# Reading a nanobody interface on a bacterial DUF2442 protein

The target is a bacterial DUF2442 domain-containing protein, or possibly one domain of it. The site combines hydrophobic helix and strand residues with loops rich in acidic side chains. The binder is a 118-residue nanobody, numbered sequentially along the chain rather than by an antibody scheme.

Target sequence: MYIVEPWIVTVVRPLMGRTLEVEFRDGTTGSIDLHELIYSSDAGVFEALRDDDEFARVYIEHGAVTWPCGVDLAPDGMWAEITGKDPFEV

Starting nanobody: QVQLQESGGGLVQAGGSLRLSCAASAALKFFLRVGWYRQAPGKERAAAAAASSNGGTAAADSVKGRFTISRDNAKNTVYLQMNSLKPEDTAVYYCAARGRYMRGPDYWGQGTQVTVSS

Folding the sequences together gives this model.
């Protein structure tokens, strides 16, 4: 069965340790650990997610994981990490 | 802010080899894809080869079998091994990377010139 844009996020839940639980359009589920990214010296826009209240306010907008501060995540990158599949070709 | 720096370009005779390096200022695991693009005089920039974070690689038909992409995670560096070079491979070669989690445009290096003489 073929699913167009299988990486569309349908469910997100914040977990401890700057981790998200996510479900995708194709039924894939998994966890994404963002701790290293958020606390790295070059975190950039992700520094806003060091605030516990901000991290907890995660939601879905247009199929992407999003926070009120304006940060969002690439769904295809998370899907590729969880599934081990490549979402692109050269 | 992520920075990419290419090196290894230069002048080489047809049939020769070069290895290009792309040093990233961030760990390679933070990129979904790192690849090489090239732009010959008077032409559009085009993809040459790419590696995904999951171990897949791809190359343009014009370079398949001649160019090999690899990575060294300890040095945050991606390599392009170019063999059997032809004059039509003459171009500025750019390293580009797609962030694994960040949406938005790719990160690009400044480019390195490769010139293949007859």
């Amino acid at each position: 069965m073929y699913i167009v844009e299988p990486w569309i996020v349908t469910v997100v839940r914040p977990l401890m340790g700057r981790t998200l639980e996510v479900e995708f359009r194709d039924g894939t589920t998994g966890s994404i650990d963002l701790h290293e990214l958020i606390y790295s010296s070059d975190a950039g826009v992700f520094e806003a997610l060091r605030d516990d209240d901000e991290f907890a306010r995660v939601y879905i907008e247009h199929g992407a994981v999003t926070w009120p501060c304006g940060v969002d995540l690439a769904p295809d990158g998370m899907w590729a990490e969880i599934t081990g599949k490549d979402p692109f070709e050269v | 802010q992520v920075q990419l720096q290419e090196s290894g370009g230069g002048l080489v005779q047809a049939g020769g080899s070069l290895r290009l390096s792309c040093a990233a200022s961030a760990a390679l695991k933070f990129f979904l894809r790192v690849g090489w693009y090239r732009q010959a005089p008077g032409k559009e920039r085009a993809a040459a080869a790419a590696a995904s974070s999951n171990g897949g690689t791809a190359a343009a038909d014009s370079v398949k079998g001649r160019f090999t992409i690899s990575r060294d995670n300890a040095k945050n560096t991606v390599y392009l091994q170019m063999n059997s070079l032809k004059p039509e491979d003459t171009a500025v070669y750019y390293c580009a990377a797609r962030g694994r989690y960040m949406r938005g445009p790719d990160y690009w290096g400044q480019g390195t010139q490769v010139t293949v003489s007859s």

Every structure and effect described here comes from computational prediction, and none is measured.

## 1. Phe30Leu and Leu32Ile

In CDR1, Phe30 rests against target Glu36 and Leu37, while Leu32 meets target Gly77 and Pro87. Predicted binding is much weaker with this pair of changes, and no reliable pose emerges. Both positions stay hydrophobic, so shape may matter, but their effects can't be separated.

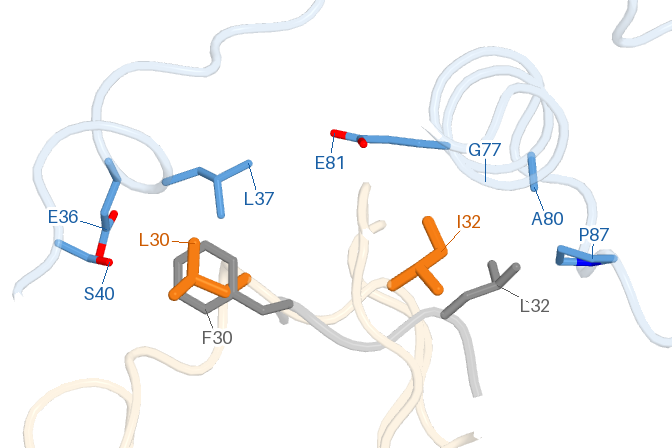
Phe30Leu and Leu32Ile near target Glu36, Leu37, Gly77 and Pro87, with old side chains gray, new ones orange and target residues blue. In every panel, a dashed line is a polar contact in that particular model; some don't hold up in repeat predictions, and the text doesn't count them.

## 2. Arg100Leu

Arg100 in CDR3 lies against target Gly77 and forms a salt bridge with Glu81. The change is computed to be unfavorable, leaving the binder's placement uncertain. Leucine cannot pair with a carboxylate, which likely explains the loss.

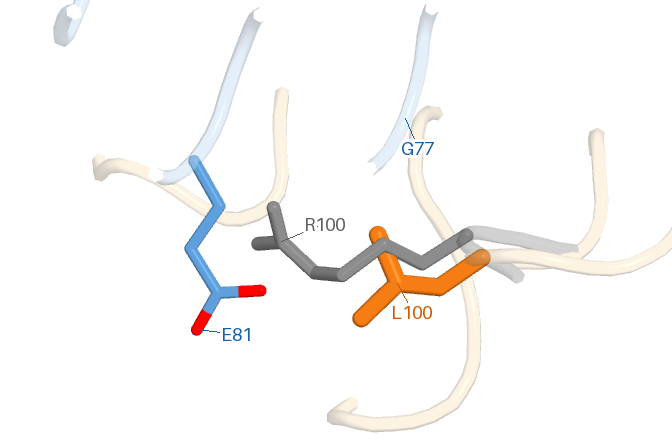
Arg100Leu beside target Gly77 and Glu81.

## 3. Arg98Val

Another CDR3 arginine, Arg98, pairs with target Asp76. With valine here, predicted binding is far weaker and the complex has no dependable pose. A short, neutral side chain presumably leaves that acid short of a partner.

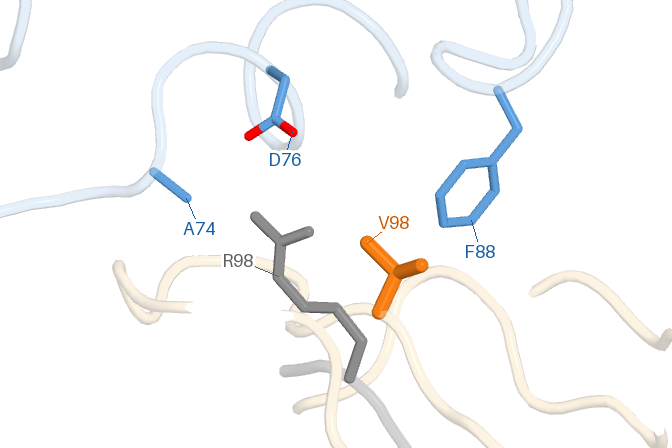
Arg98Val near target Asp76.

## 4. Asn54Phe

Asn54 in CDR2 hydrogen bonds to the backbone of target Ala80 and Lys85 and touches Gly84. Predicted binding is stronger, and this becomes the best design so far.

The ring lies across target Ala80, Gly84, Lys85 and Asp86, suggesting that covering this surface is worth more than the old hydrogen bonds. Elsewhere, the backbones of binder Gly56 and Gln1 gain hydrogen bonds to target Asp86 and Asp42 respectively, while CDR1 lets go of target Glu36.

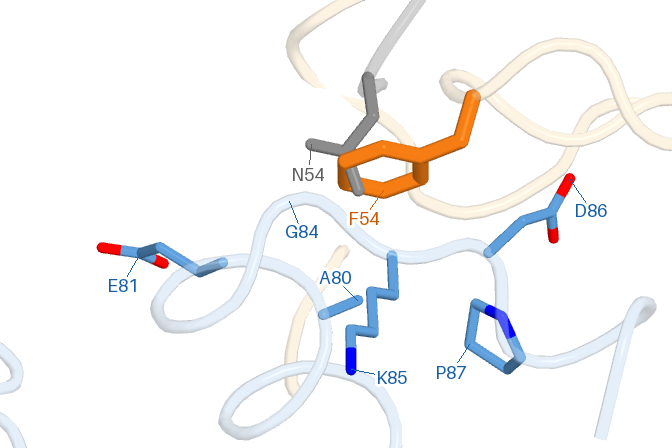
Asn54Phe with target Ala80, Gly84, Lys85 and Asp86.

## 5. Arg98Gly

This removes the CDR3 side chain that bridges to target Asp76. The result is computed to be unfavorable. Glycine makes no lasting contact, and as with valine, the missing charge pair is the likely cost.

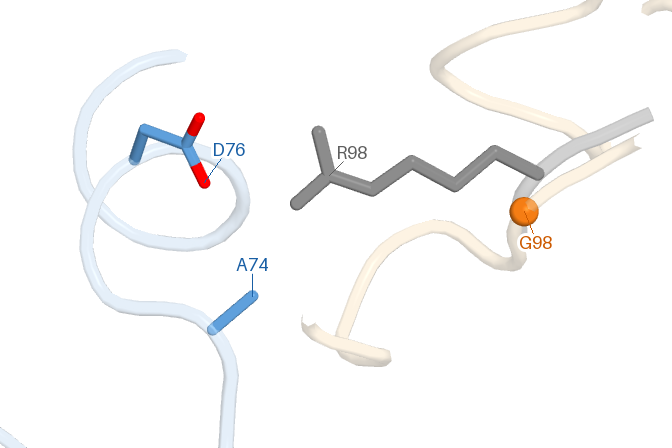
Arg98Gly near target Ala74 and Asp76.

## 6. Ser52Glu

Ser52 in CDR2 hydrogen bonds to target Asp86 and sits against Phe88. Glutamate makes predicted binding much weaker, with no trustworthy pose. It probably suffers both from its length and from placing a negative charge beside an aspartate.

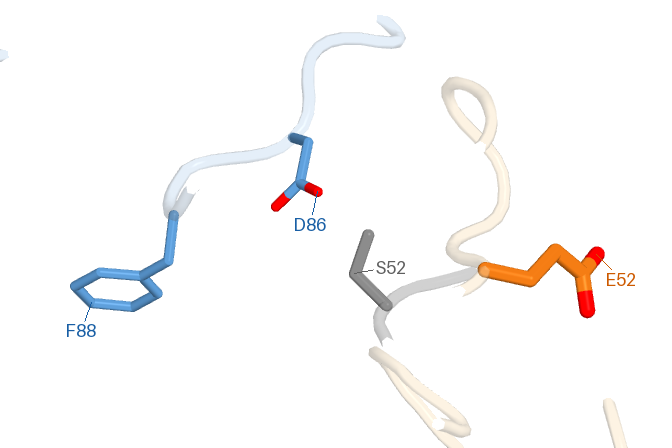
Ser52Glu beside target Asp86 and Phe88.

## 7. Tyr101Glu and Arg103Tyr

In CDR3, Tyr101 nestles among target Ile32, Leu34 and Met78, hydrogen bonds to Glu81, and pairs backbone to backbone with Ala74. Arg103 bridges to target Asp72 and touches Ala74. Predicted binding is about the same, and neither change is kept.

The pose shifts. Glu101 meets target Val45 and Phe46, close to the like charge of Asp72, and Tyr103 only grazes target His62 and Asp72. Binder Lys29 regains a salt bridge to target Glu36, but the contacts don't really explain why so much loss is tolerated.

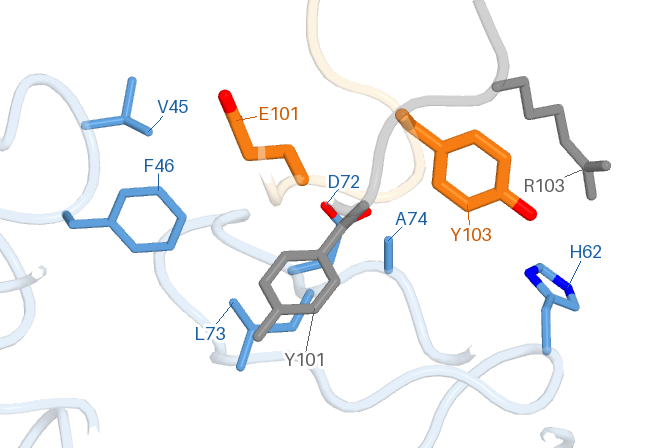
Tyr101Glu and Arg103Tyr near target Val45, Phe46, His62 and Asp72, with the old binder laid onto the new pose.

## 8. Ser52Gln and Thr57Leu

Ser52 contacts target Asp86 and Phe88, while its CDR2 neighbor Thr57 just brushes Phe88. Together the changes are computed to be unfavorable. Neither new residue holds a steady contact, and binder Gly56 loses its bond to Asp86. Glutamine may be too long here, though the leucine could also contribute.

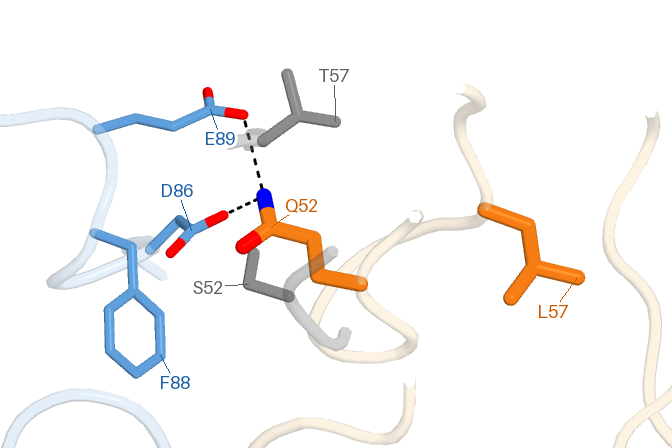
Ser52Gln and Thr57Leu near target Asp86 and Phe88.

## 9. Gly56Leu

Gly56 in CDR2 hydrogen bonds through its backbone to target Asp86. Predicted binding comes out weaker. Leucine scarcely reaches Asp86, and binder Ser52 loses both its contacts. Glycine permits backbone angles that other residues resist, so a side chain may distort this loop.

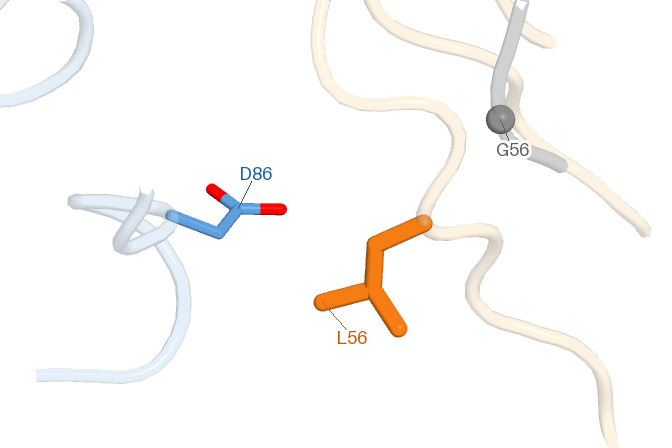
Gly56Leu near target Asp86, with the old binder laid onto the new pose.

## 10. Ala58Lys

Ala58 in CDR2 now rests on target Phe88. Lysine is computed to be favorable and joins Phe54 in the best design so far. It touches the same ring and forms no new salt bridge, so the contacts leave the gain unexplained. Its longer chain, or its positive charge near an acidic target, may help.

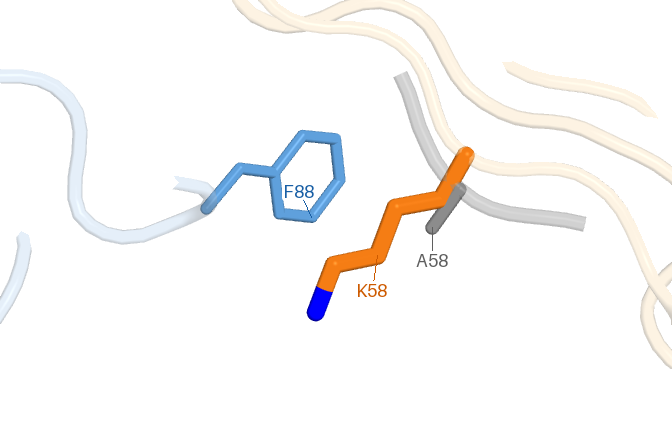
Ala58Lys against target Phe88.

## 11. Ser52Ala and Arg98Lys

Ser52 in CDR2 engages target Asp86 and Phe88, and Arg98 in CDR3 pairs with target Asp76. This variant's predicted binding is far weaker.

Lys98 keeps the salt bridge, but Ala52 has no steady contact. Binder Arg33, Gly56 and Lys58 also lose target Asp76, Asp86 and Phe88 respectively. The missing hydroxyl is a plausible cause, although the lysine may share responsibility.

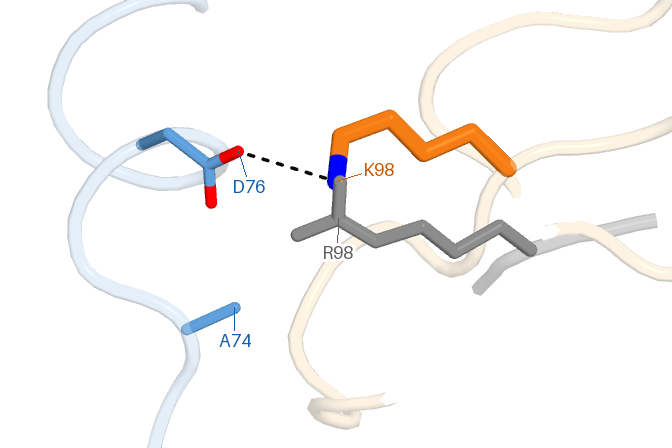
Arg98Lys near target Ala74 and Asp76.

## 12. Ser52Phe and Tyr101Ser

Ser52 again starts on target Asp86 and Phe88. Tyr101 contacts target Ile32, Leu34, Leu37, Leu73 and Met78, with hydrogen bonds to Ala74 and Glu81. The pair is computed to be strongly unfavorable.

In a shifted pose, Phe52 touches Phe88 without bonding to Asp86, and Ser101 has only a hydrogen bond to target Asp72. Either loss could matter, though variant 7 shows that replacing Tyr101 is not always costly.

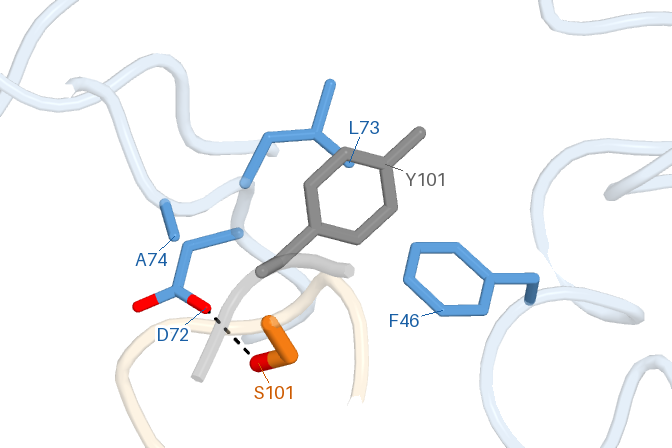
Tyr101Ser near target Phe46, Asp72 and Ala74, with the old binder laid onto the new pose.

## 13. Leu32Arg

Leu32 in CDR1 lies against target Gly77 and Pro87. Predicted binding becomes much weaker. Arginine gains a salt bridge to target Asp76 and keeps Gly77, but gives up Pro87. Binder Arg33 and Arg98 already pair with that aspartate, so another positive charge may crowd them.

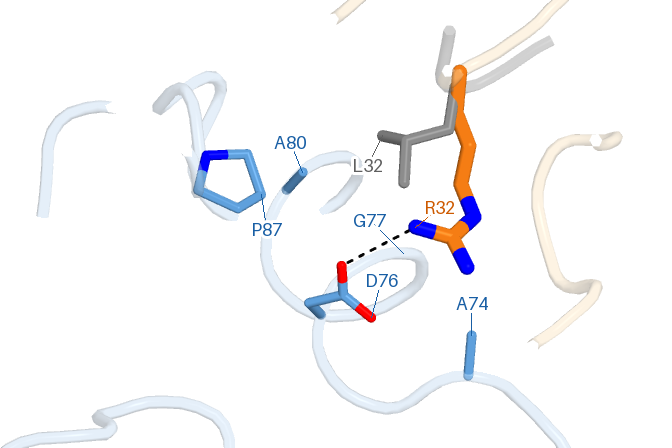
Leu32Arg among target Asp76, Gly77 and Pro87.

## 14. Gly99Arg and Arg103Met

In CDR3, Gly99 has no regular target contact, while Arg103 bridges to target Asp72 and touches Ala74. Predicted binding is stronger, and both changes enter the best design so far.

Arg99 lightly touches target Leu37 and Asp42, and Met103 lies along target Asp72, Ala74 and Pro75. Binder Tyr107 also gains a hydrogen bond to Asp42. This variant alone can't say which change helps.

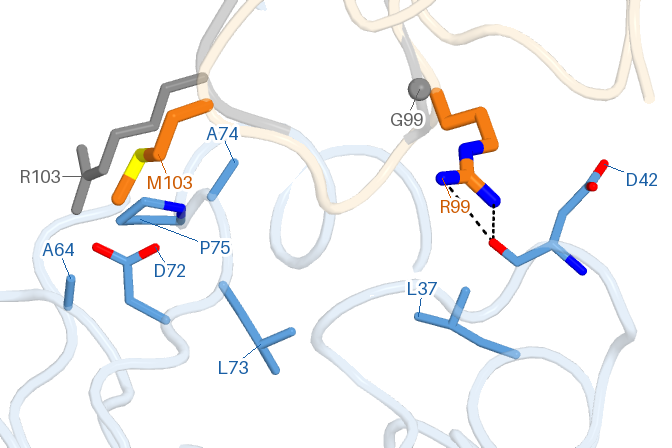
Gly99Arg and Arg103Met with target Leu37, Asp42, Asp72, Ala74 and Pro75.

## 15. Gly56Trp

Gly56 still bonds through its backbone to target Asp86. Tryptophan is computed to be very unfavorable. It leans on Asp86, but the pose moves, breaking binder Ser52's bond to that residue and binder Arg33's bridge to target Asp76. As with leucine, the loop seems unable to accommodate the bulk.

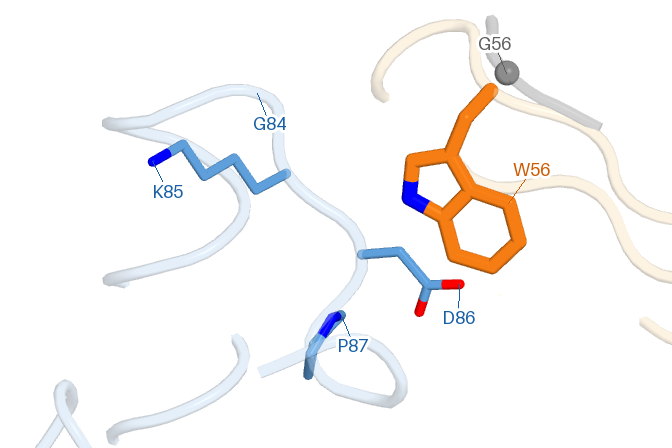
Gly56Trp near target Asp86, with the old binder laid onto the new pose.

## 16. Ala50Leu

Ala50 in CDR2 touches target Phe88. Predicted binding is essentially unchanged, so alanine stays. Leucine meets the same ring, suggesting there is room for a larger group but little to gain.

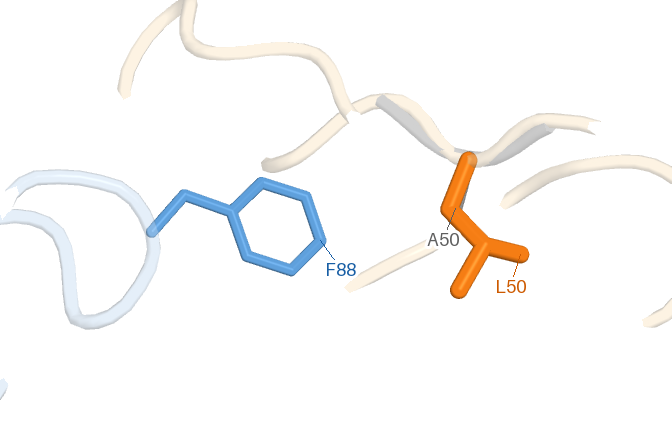
Ala50Leu against target Phe88.

## 17. Met103Arg

Met103 in CDR3 covers target Asp72, Ala74 and Pro75. Restoring arginine is computed to be about neutral, and methionine is retained. The salt bridge to Asp72 returns, apparently worth about as much as the packing it replaces. That points to Gly99Arg as the likelier source of variant 14's gain, despite its light contacts.

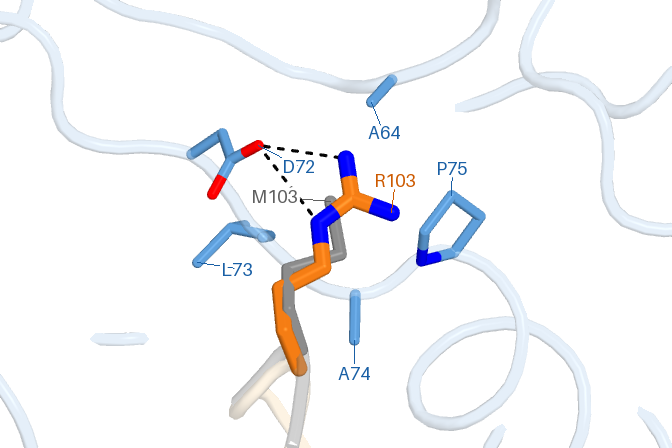
Met103Arg near target Asp72, Ala74 and Pro75.

## 18. Gly56Phe

This replaces the CDR2 glycine whose backbone bonds to target Asp86. Predicted binding is far weaker, and no convincing pose is found. The result matches leucine and tryptophan, and probably reflects the same limit on space or backbone shape.

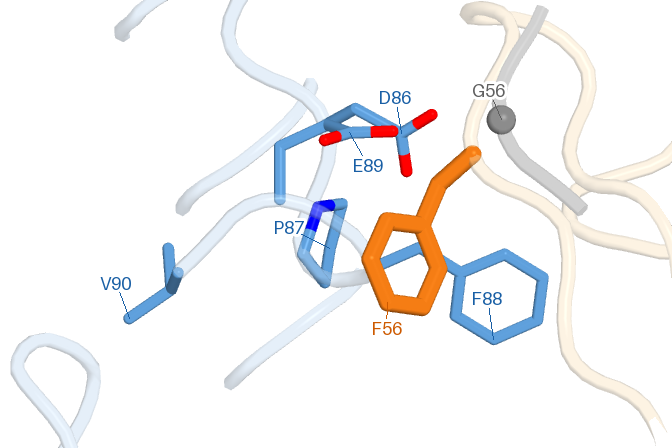
Gly56Phe near target Asp86, Pro87 and Phe88, with the variant laid onto the earlier design's pose.

## What the predictions favor against this target

The best design overall is variant 14, carrying Asn54Phe, Ala58Lys, Gly99Arg and Arg103Met. Its predicted binding is much stronger than the starting nanobody's, and its interface is modelled with confidence.

Final nanobody: QVQLQESGGGLVQAGGSLRLSCAASAALKFFLRVGWYRQAPGKERAAAAAASSFGGTKAADSVKGRFTISRDNAKNTVYLQMNSLKPEDTAVYYCAARRRYMMGPDYWGQGTQVTVSS

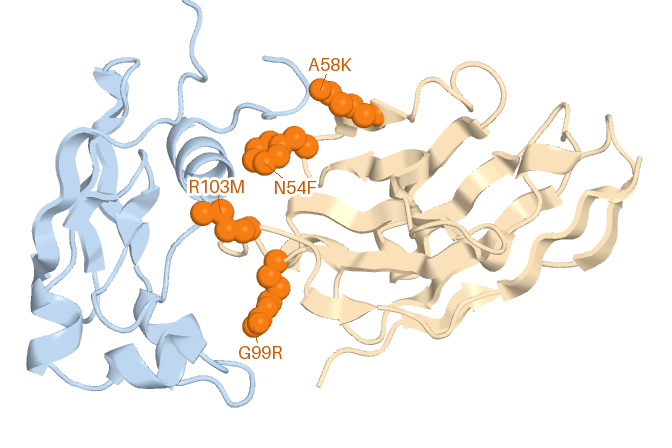
The final complex, with the target pale blue, the binder pale orange and side chains that differ from the start shown as orange spheres.

The predictions favor positive charges matched to particular target acids: binder Arg33 and Arg98 at Asp76, and binder Arg100 at Glu81. Binder Tyr101 covers target Ile32, Leu34 and Met78, though a shifted pose can manage without it. Binder Met102 meets target Phe46, and binder Tyr107 bonds to target Asp42. Arginine appears useful at binder position 99, while 103 accepts methionine or arginine.

In CDR2, the preferred arrangement is an aromatic ring at 54, over target Ala80 and Gly84 through Asp86, with small Ser52 and Gly56 hydrogen bonding to Asp86. Target Phe88 is surrounded by binder Arg33, Ala50, Ser52 and Lys58.

On the binder, the predictions argue against bulk at 56, replacing the serine at 52, removing the charge at 98 or 100, and putting arginine at 32, even though it makes a new salt bridge.